Nanobody mutations at a glycosyltransferase surface

A glutamate on a strand of the target, a glycosyltransferase from Enterobacteriaceae, offered a binder both a backbone to pair with and a charge to match. A lysine, a leucine and a phenylalanine shared that strand, and a helix lay nearby. The structures and all shifts in binding described here came from computation, not from experiment.

Target sequence, possibly a single domain: MNFDCHESIKKILEFNQAPTEQKIQLNIAWGVDRNFMFGAAISMTSVLLNNKDLNIHFHLFTDYIDADYQQRIAKLAEQFSTNISIYVMDANGLKVLPSGHAWSHAMYFRFIAFEYLGEKIDSLLYIDADVM

Starting nanobody: QVQLQESGGGLVQAGSSLRLACAATGSISDINARGWYRQAPGKQRGMVAIINTFGAKEYADSVKGRFTISRDNAKNTVYLQMNSLKPEDTATYYCHASTGYDAFPDEGDIEYWGQGTQVTVSS

Backbone model:
Amino acid sequence: MNFDCHESIKKILEFNQAPTEQKIQLNIAWGVDRNFMFGAAISMTSVLLNNKDLNIHFHLFTDYIDADYQQRIAKLAEQFSTNISIYVMDANGLKVLPSGHAWSHAMYFRFIAFEYLGEKIDSLLYIDADVM
Amino acid sequence: QVQLQESGGGLVQAGSSLRLACAATGSISDINARGWYRQAPGKQRGMVAIINTFGAKEYADSVKGRFTISRDNAKNTVYLQMNSLKPEDTATYYCHASTGYDAFPDEGDIEYWGQGTQVTVSS
Repeated sequence: MNFDCHESIKKILEFNQAPTEQKIQLNIAWGVDRNFMFGAAISMTSVLLNNKDLNIHFHLFTDYIDADYQQRIAKLAEQFSTNISIYVMDANGLKVLPSGHAWSHAMYFRFIAFEYLGEKIDSLLYIDADVM
Repeated sequence: QVQLQESGGGLVQAGSSLRLACAATGSISDINARGWYRQAPGKQRGMVAIINTFGAKEYADSVKGRFTISRDNAKNTVYLQMNSLKPEDTATYYCHASTGYDAFPDEGDIEYWGQGTQVTVSS
């Protein structure tokens, strides 16, 4: 029985500013709700300032997005020449998850992140937003 | 009013590349998203690639990695670089502009469409 995580992702917004010839050395993902949107931007900035010699691709999984946040992410990606992808999740995504599980938004975002990215990249560091 | 003019379509063999261009004229200051949709015979028109005023890009899964959207703001032109073309890419390609910020315009957003340009990929 196969779960199709693509139904849970409504759209993917790419702010990819890293030079295309450079290999991504670190992939970092967050599950981010509306309340942690600002914290996630601060966390990405801190990671970039403390790891200036790494080519990093950030992956944000969220069910909320607005124009002000897109502008902040675009500026961040440009300033640090880094890749940022935002995966906008379906509000009804929990109904497509395997039955028999008690699911939180954090587990949902993490599950979809690993299902979608696990076959596309070799390694992924996932950070739960409430640990930051 | 916004006017959109496509160019760059044609007949090519599989594996080839094409570059589509869409020039915009008119009242373009309120346009926040631009891109390309396509429609093959018997199918619904579907999103191919969108770029918004913030530089965020969206791609259909079927073209990701092969197609690249870009823009030249000085020329008010959006480009679609299509590499590694497949017969399944055969369609009429429509330039699109919207007052919304992505491929899912809200109620009240205005959409503009070009006349369409044919891309045919032979096996």

Numbering is sequential along each chain, without an antibody scheme. Initially, the nanobody's CDR2 touched both strand and helix, its framework Lys64 formed a salt bridge with target Glu14, and its CDR3 met target Lys11. Each variant was made from, and compared with, the best design so far, called the working design.

Modeling suggested that, upon N52Q, the binder lost much of its affinity. Asn52 in CDR2 had hydrogen-bonded to Gln70 on the target helix, and the variant had no reliable pose. Glutamine carries the same amide one carbon farther out, so reach probably mattered.

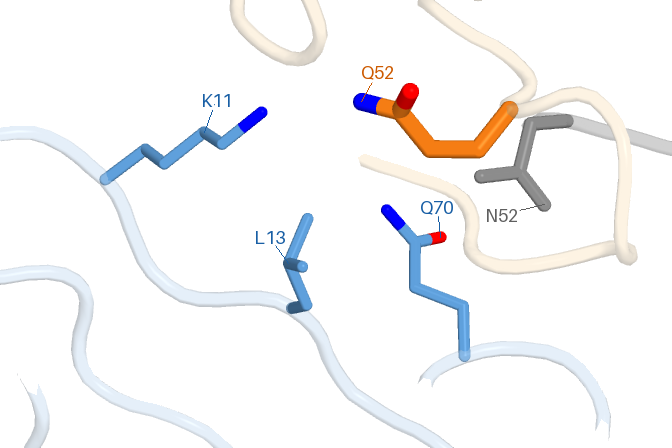
N52Q near target Lys11, Leu13 and Gln70, with the old side chain gray, the new one orange and target residues blue. Each close-up shows one of several predicted models, with close polar atoms joined by dashes; some don't hold up in repeat predictions, and the text doesn't count them.

I28T with F104I was predicted to be a neutral change. Position 28 in CDR1 made no steady target contact either way. In CDR3, Phe104 had rested against target Lys11, which isoleucine only grazed, suggesting that this packing contributed little. Neither mutation was kept.

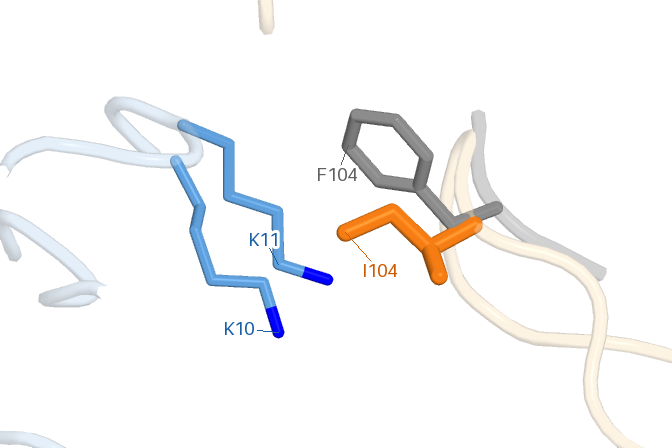
F104I beside target Lys10 and Lys11.

If F54G and F104L were made, binding was expected to be far poorer. Phe54 in CDR2 had covered target Ala67, Gln70 and Gln71, and the variant could not be placed confidently. Removing that ring was the likelier cause, although replacing Phe104 beside target Lys11 may have contributed.

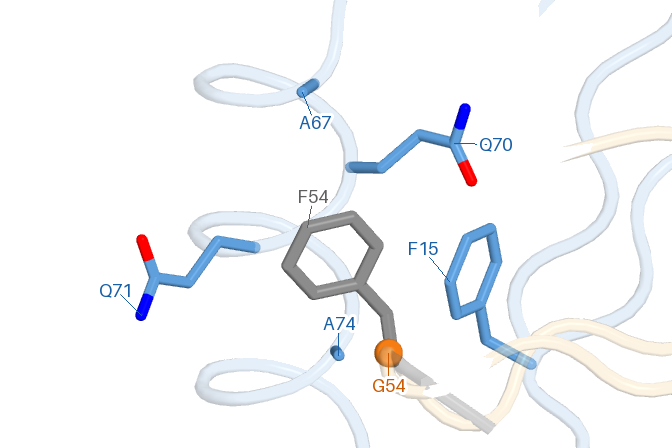
F54G laid onto the earlier pose, near target Ala67, Gln70 and Gln71.

What A103S did to predicted binding was essentially nothing. Neither alanine nor serine at this CDR3 position touched the target consistently, so the added hydroxyl apparently found no partner. The working design stayed as it was.

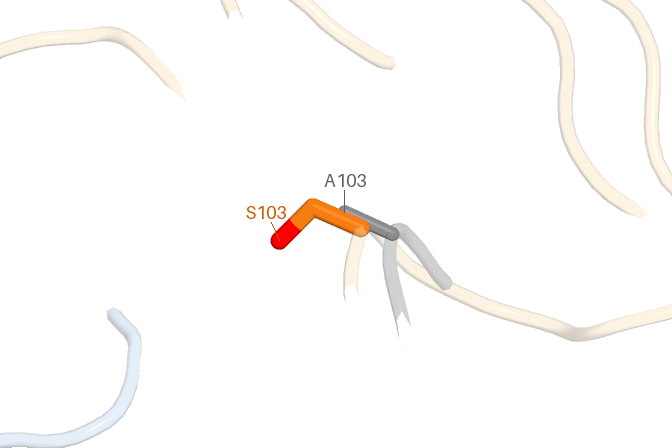
A103S, with no target residue close enough to be drawn.

Upon D102Q, the modeled binder lost affinity. Asp102 in CDR3 had lain against target Lys11 and formed a salt bridge with it. A neutral amide cannot make that charge pair, which may have mattered in this version of the binder, but the variant's pose was too uncertain to tell.

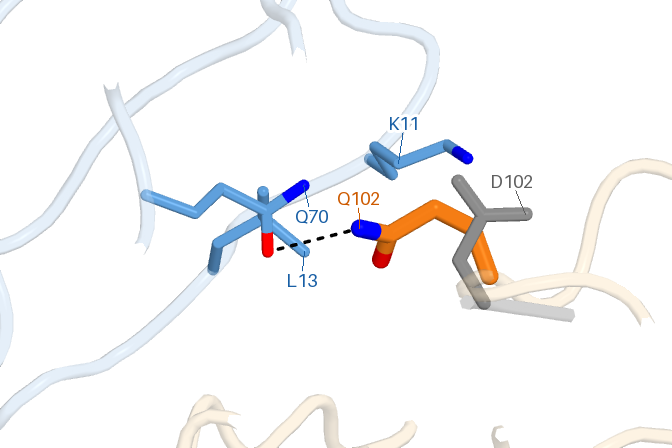
D102Q with target Lys11, Leu13 and Gln70.

K57S probably made a worse binder, by the prediction. Lys57 in CDR2 had hydrogen-bonded backbone to backbone with target Glu14, and no dependable pose emerged with serine. Serine has the same backbone groups, so the loss hinted at a role for the long side chain.

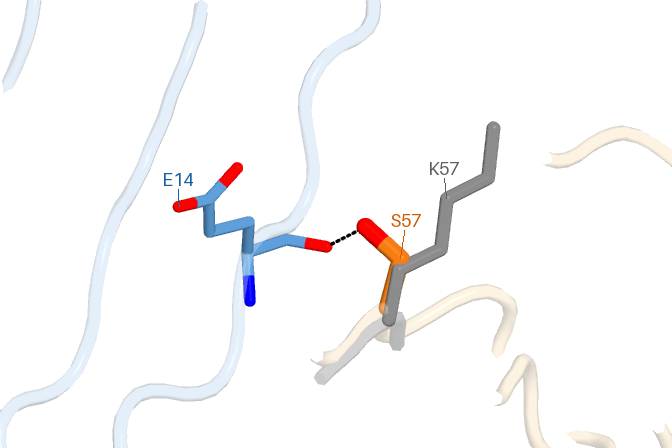
K57S beside target Glu14.

With K57L, binding was predicted to be better, and this variant became the working design. The backbone bond to target Glu14 persisted, so the contacts did not explain the gain. Leucine may have supplied hydrocarbon bulk that lysine partly offered and serine lacked.

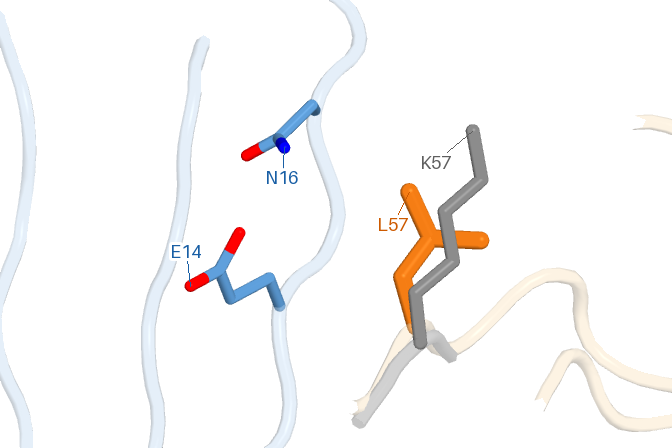
K57L beside target Glu14 and Asn16.

What L57I and D102S together did to computed binding was reduce it sharply. Leu57 had paired with target Glu14 and Asp102 with target Lys11, but the variant found no convincing pose. Either isoleucine's branching next to the backbone or the lost charge could have been responsible.

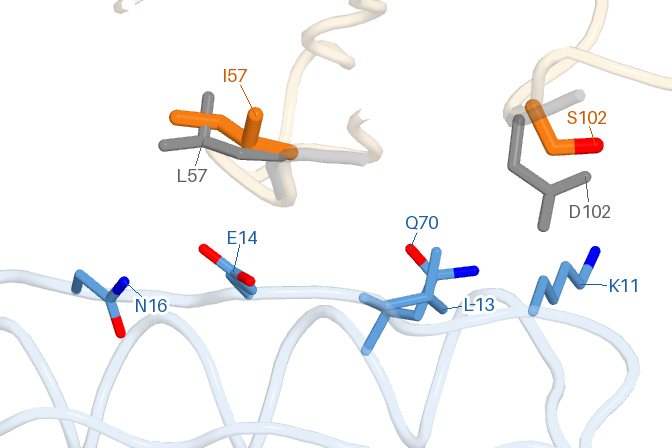
L57I and D102S with target Lys11, Leu13 and Glu14.

Modeling suggested that, upon A103S and F104Q, the binder gained affinity, and both were carried forward. Phe104, which by then leaned on target Lys10, gave way to a glutamine that hydrogen-bonded to that residue's backbone. Ser103 made no steady contact. The new bond was a plausible explanation, although F104Q was not tested alone.

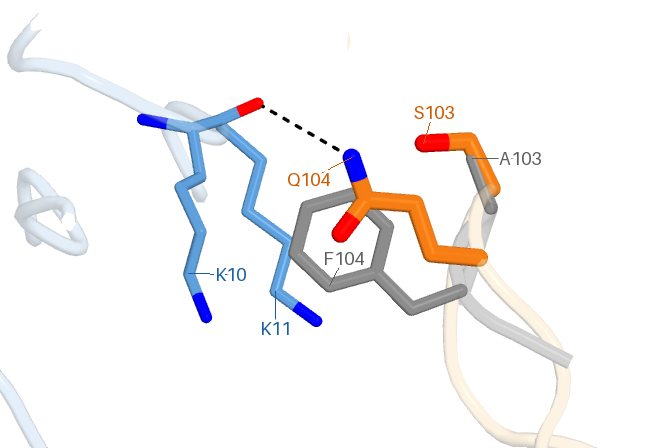
F104Q and A103S near target Lys10 and Lys11.

L57S with D102L was predicted to give a far worse binder. Ser57 kept the backbone pairing with target Glu14 and added a hydrogen bond to that backbone. Leu102 lay against target Lys11 and Leu13 without the salt bridge. Binder Ser103 gained a hydrogen bond to target Lys11, while binder Gln104 lost its bond to target Lys10. The new contacts apparently did not repay the losses.

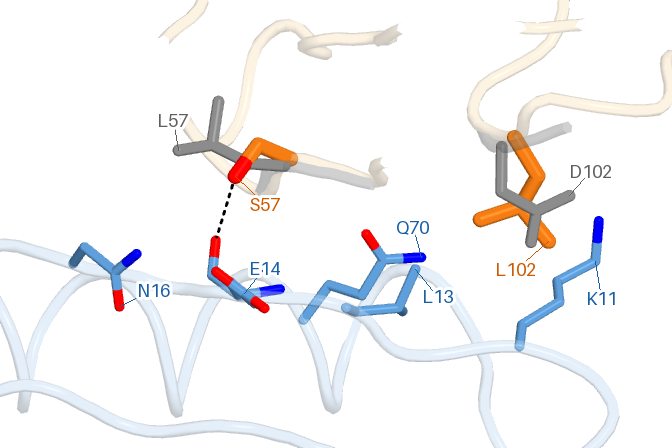
L57S and D102L with target Lys11, Leu13 and Glu14.

If D102Q was made in this working design, binding was expected to be comparable, and the mutation was not kept. Gln102 gave up the salt bridge but nestled against target Lys11 and Leu13, which perhaps compensated. The same mutation had been unfavorable in the starting nanobody, so its cost seemed to depend on the other residues present.

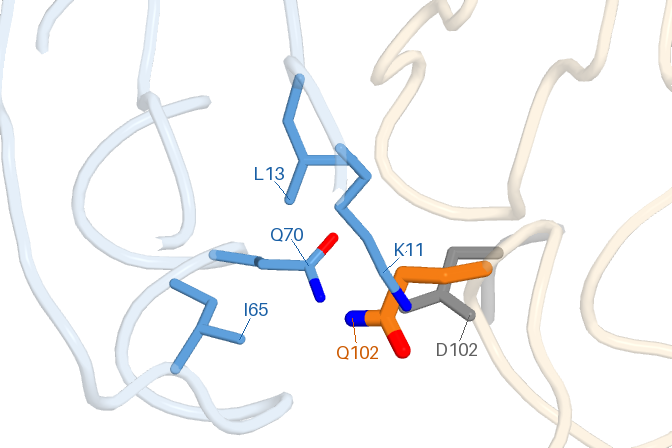
D102Q with target Lys11, Leu13, Ile65 and Gln70.

The effect of F54N with D102S on predicted binding was a large reduction, and no trustworthy pose remained. Small polar residues replaced both the ring on the target helix and the charge facing target Lys11. Each position had figured in earlier losses, and their shares could not be separated.

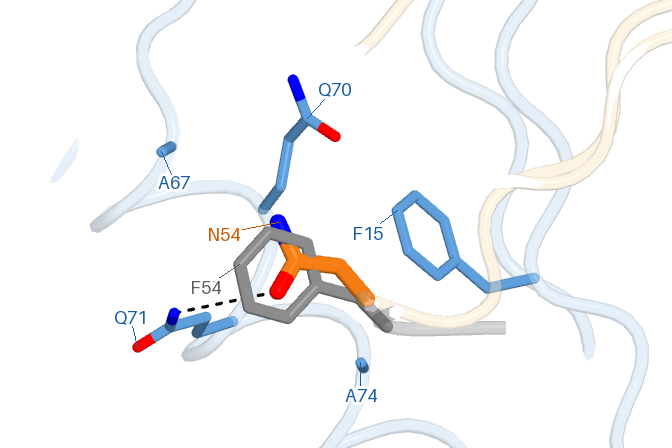
F54N near target Ala67, Gln70 and Gln71.

Upon I28T, T53V, E58M and D102Q, the modeled binder gained affinity, and all four entered the working design. Positions 28 and 53 made no steady contact before or after. Met58 in CDR2 sat against target Leu13 as glutamate had, arguably a better match for a nonpolar neighbor. Gln102 exchanged the salt bridge for a hydrogen bond from its backbone to target Lys11.

Nearby, binder Ser103 now touched target Leu13 and hydrogen-bonded to target Gln70, while binder Gln104 lost its bond to target Lys10 and settled against target Ile65. These broader CDR3 contacts may have helped, but no single mutation could be credited.

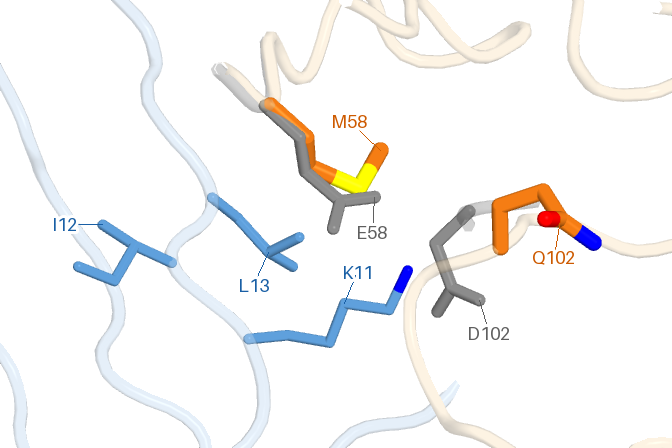
E58M and D102Q along target Lys11, Ile12 and Leu13.

Y59W with Y101F probably made a worse binder, according to the calculation. Position 59 in CDR2 still only brushed target Glu14, and position 101 in CDR3 still rested on target Ala67. However, binder Ser103 lost its contacts with target Leu13 and Gln70, and binder Gln102 traded its backbone bond to target Lys11 for a side-chain bond and packing. The larger ring or the missing hydroxyl may have unsettled CDR3 indirectly.

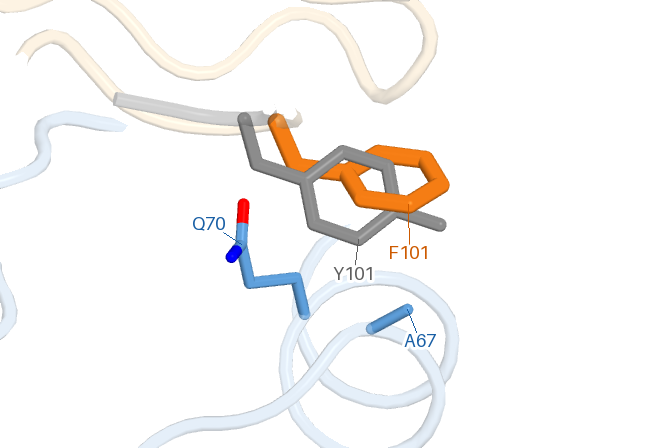
Y101F beside target Ala67 and Gln70.

With F54V and A56V, binding was expected to be far poorer, and the variant could not be positioned reliably. In CDR2, Phe54 had lain across the target helix and Ala56 against target Leu13 and Phe15. Valine may have been too small for the first position, too bulky for the second, or both.

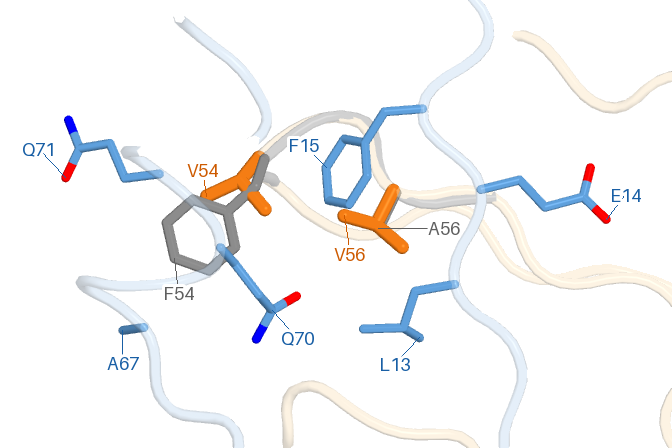
F54V and A56V laid onto the earlier pose, near target Leu13, Phe15, Ala67, Gln70 and Gln71.

The best design overall carried I28T, T53V, K57L, E58M, D102Q, A103S and F104Q. It was predicted to bind far better than the starting nanobody, with moderate confidence in the modeled interface.

Final sequence: QVQLQESGGGLVQAGSSLRLACAATGSTSDINARGWYRQAPGKQRGMVAIINVFGALMYADSVKGRFTISRDNAKNTVYLQMNSLKPEDTATYYCHASTGYQSQPDEGDIEYWGQGTQVTVSS

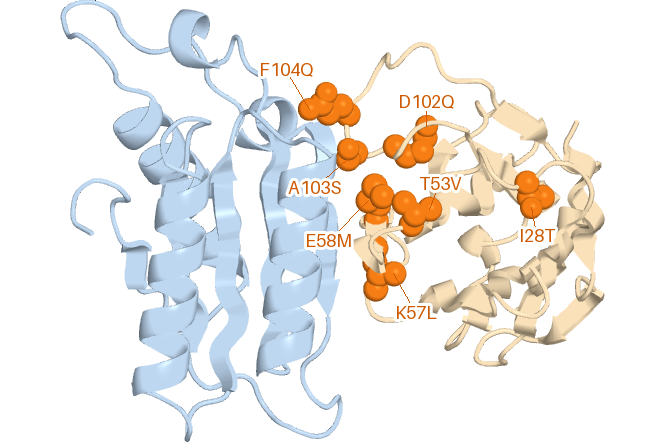
The final complex, with the target pale blue, the binder pale orange and side chains that differ from the start as orange spheres.

The predictions favored a binder whose CDR2 spanned the target's helix and strand. At the helix, that meant the short amide of Asn52 for target Gln70 and the ring of Phe54 over target Ala67, Gln70 and Gln71. At the strand, it meant small Ala56 against target Leu13 and Phe15, nonpolar Met58 beside target Leu13, and both Leu57 and positively charged Lys64 engaging target Glu14. In CDR3, they favored Tyr101 on target Ala67, followed by neutral polar residues at 102 to 104 reaching target Lys11, Leu13, Ile65 and Gln70.

The predictions argued directly against glutamine at binder position 52 and serine at 57. From combined mutations only, they also discouraged shrinking Phe54, enlarging Ala56, placing isoleucine at 57 or serine or leucine at 102, and replacing Tyr59 and Tyr101 together. They tolerated losing the salt bridge to target Lys11 only with glutamine at 102, and only after other binder positions had changed.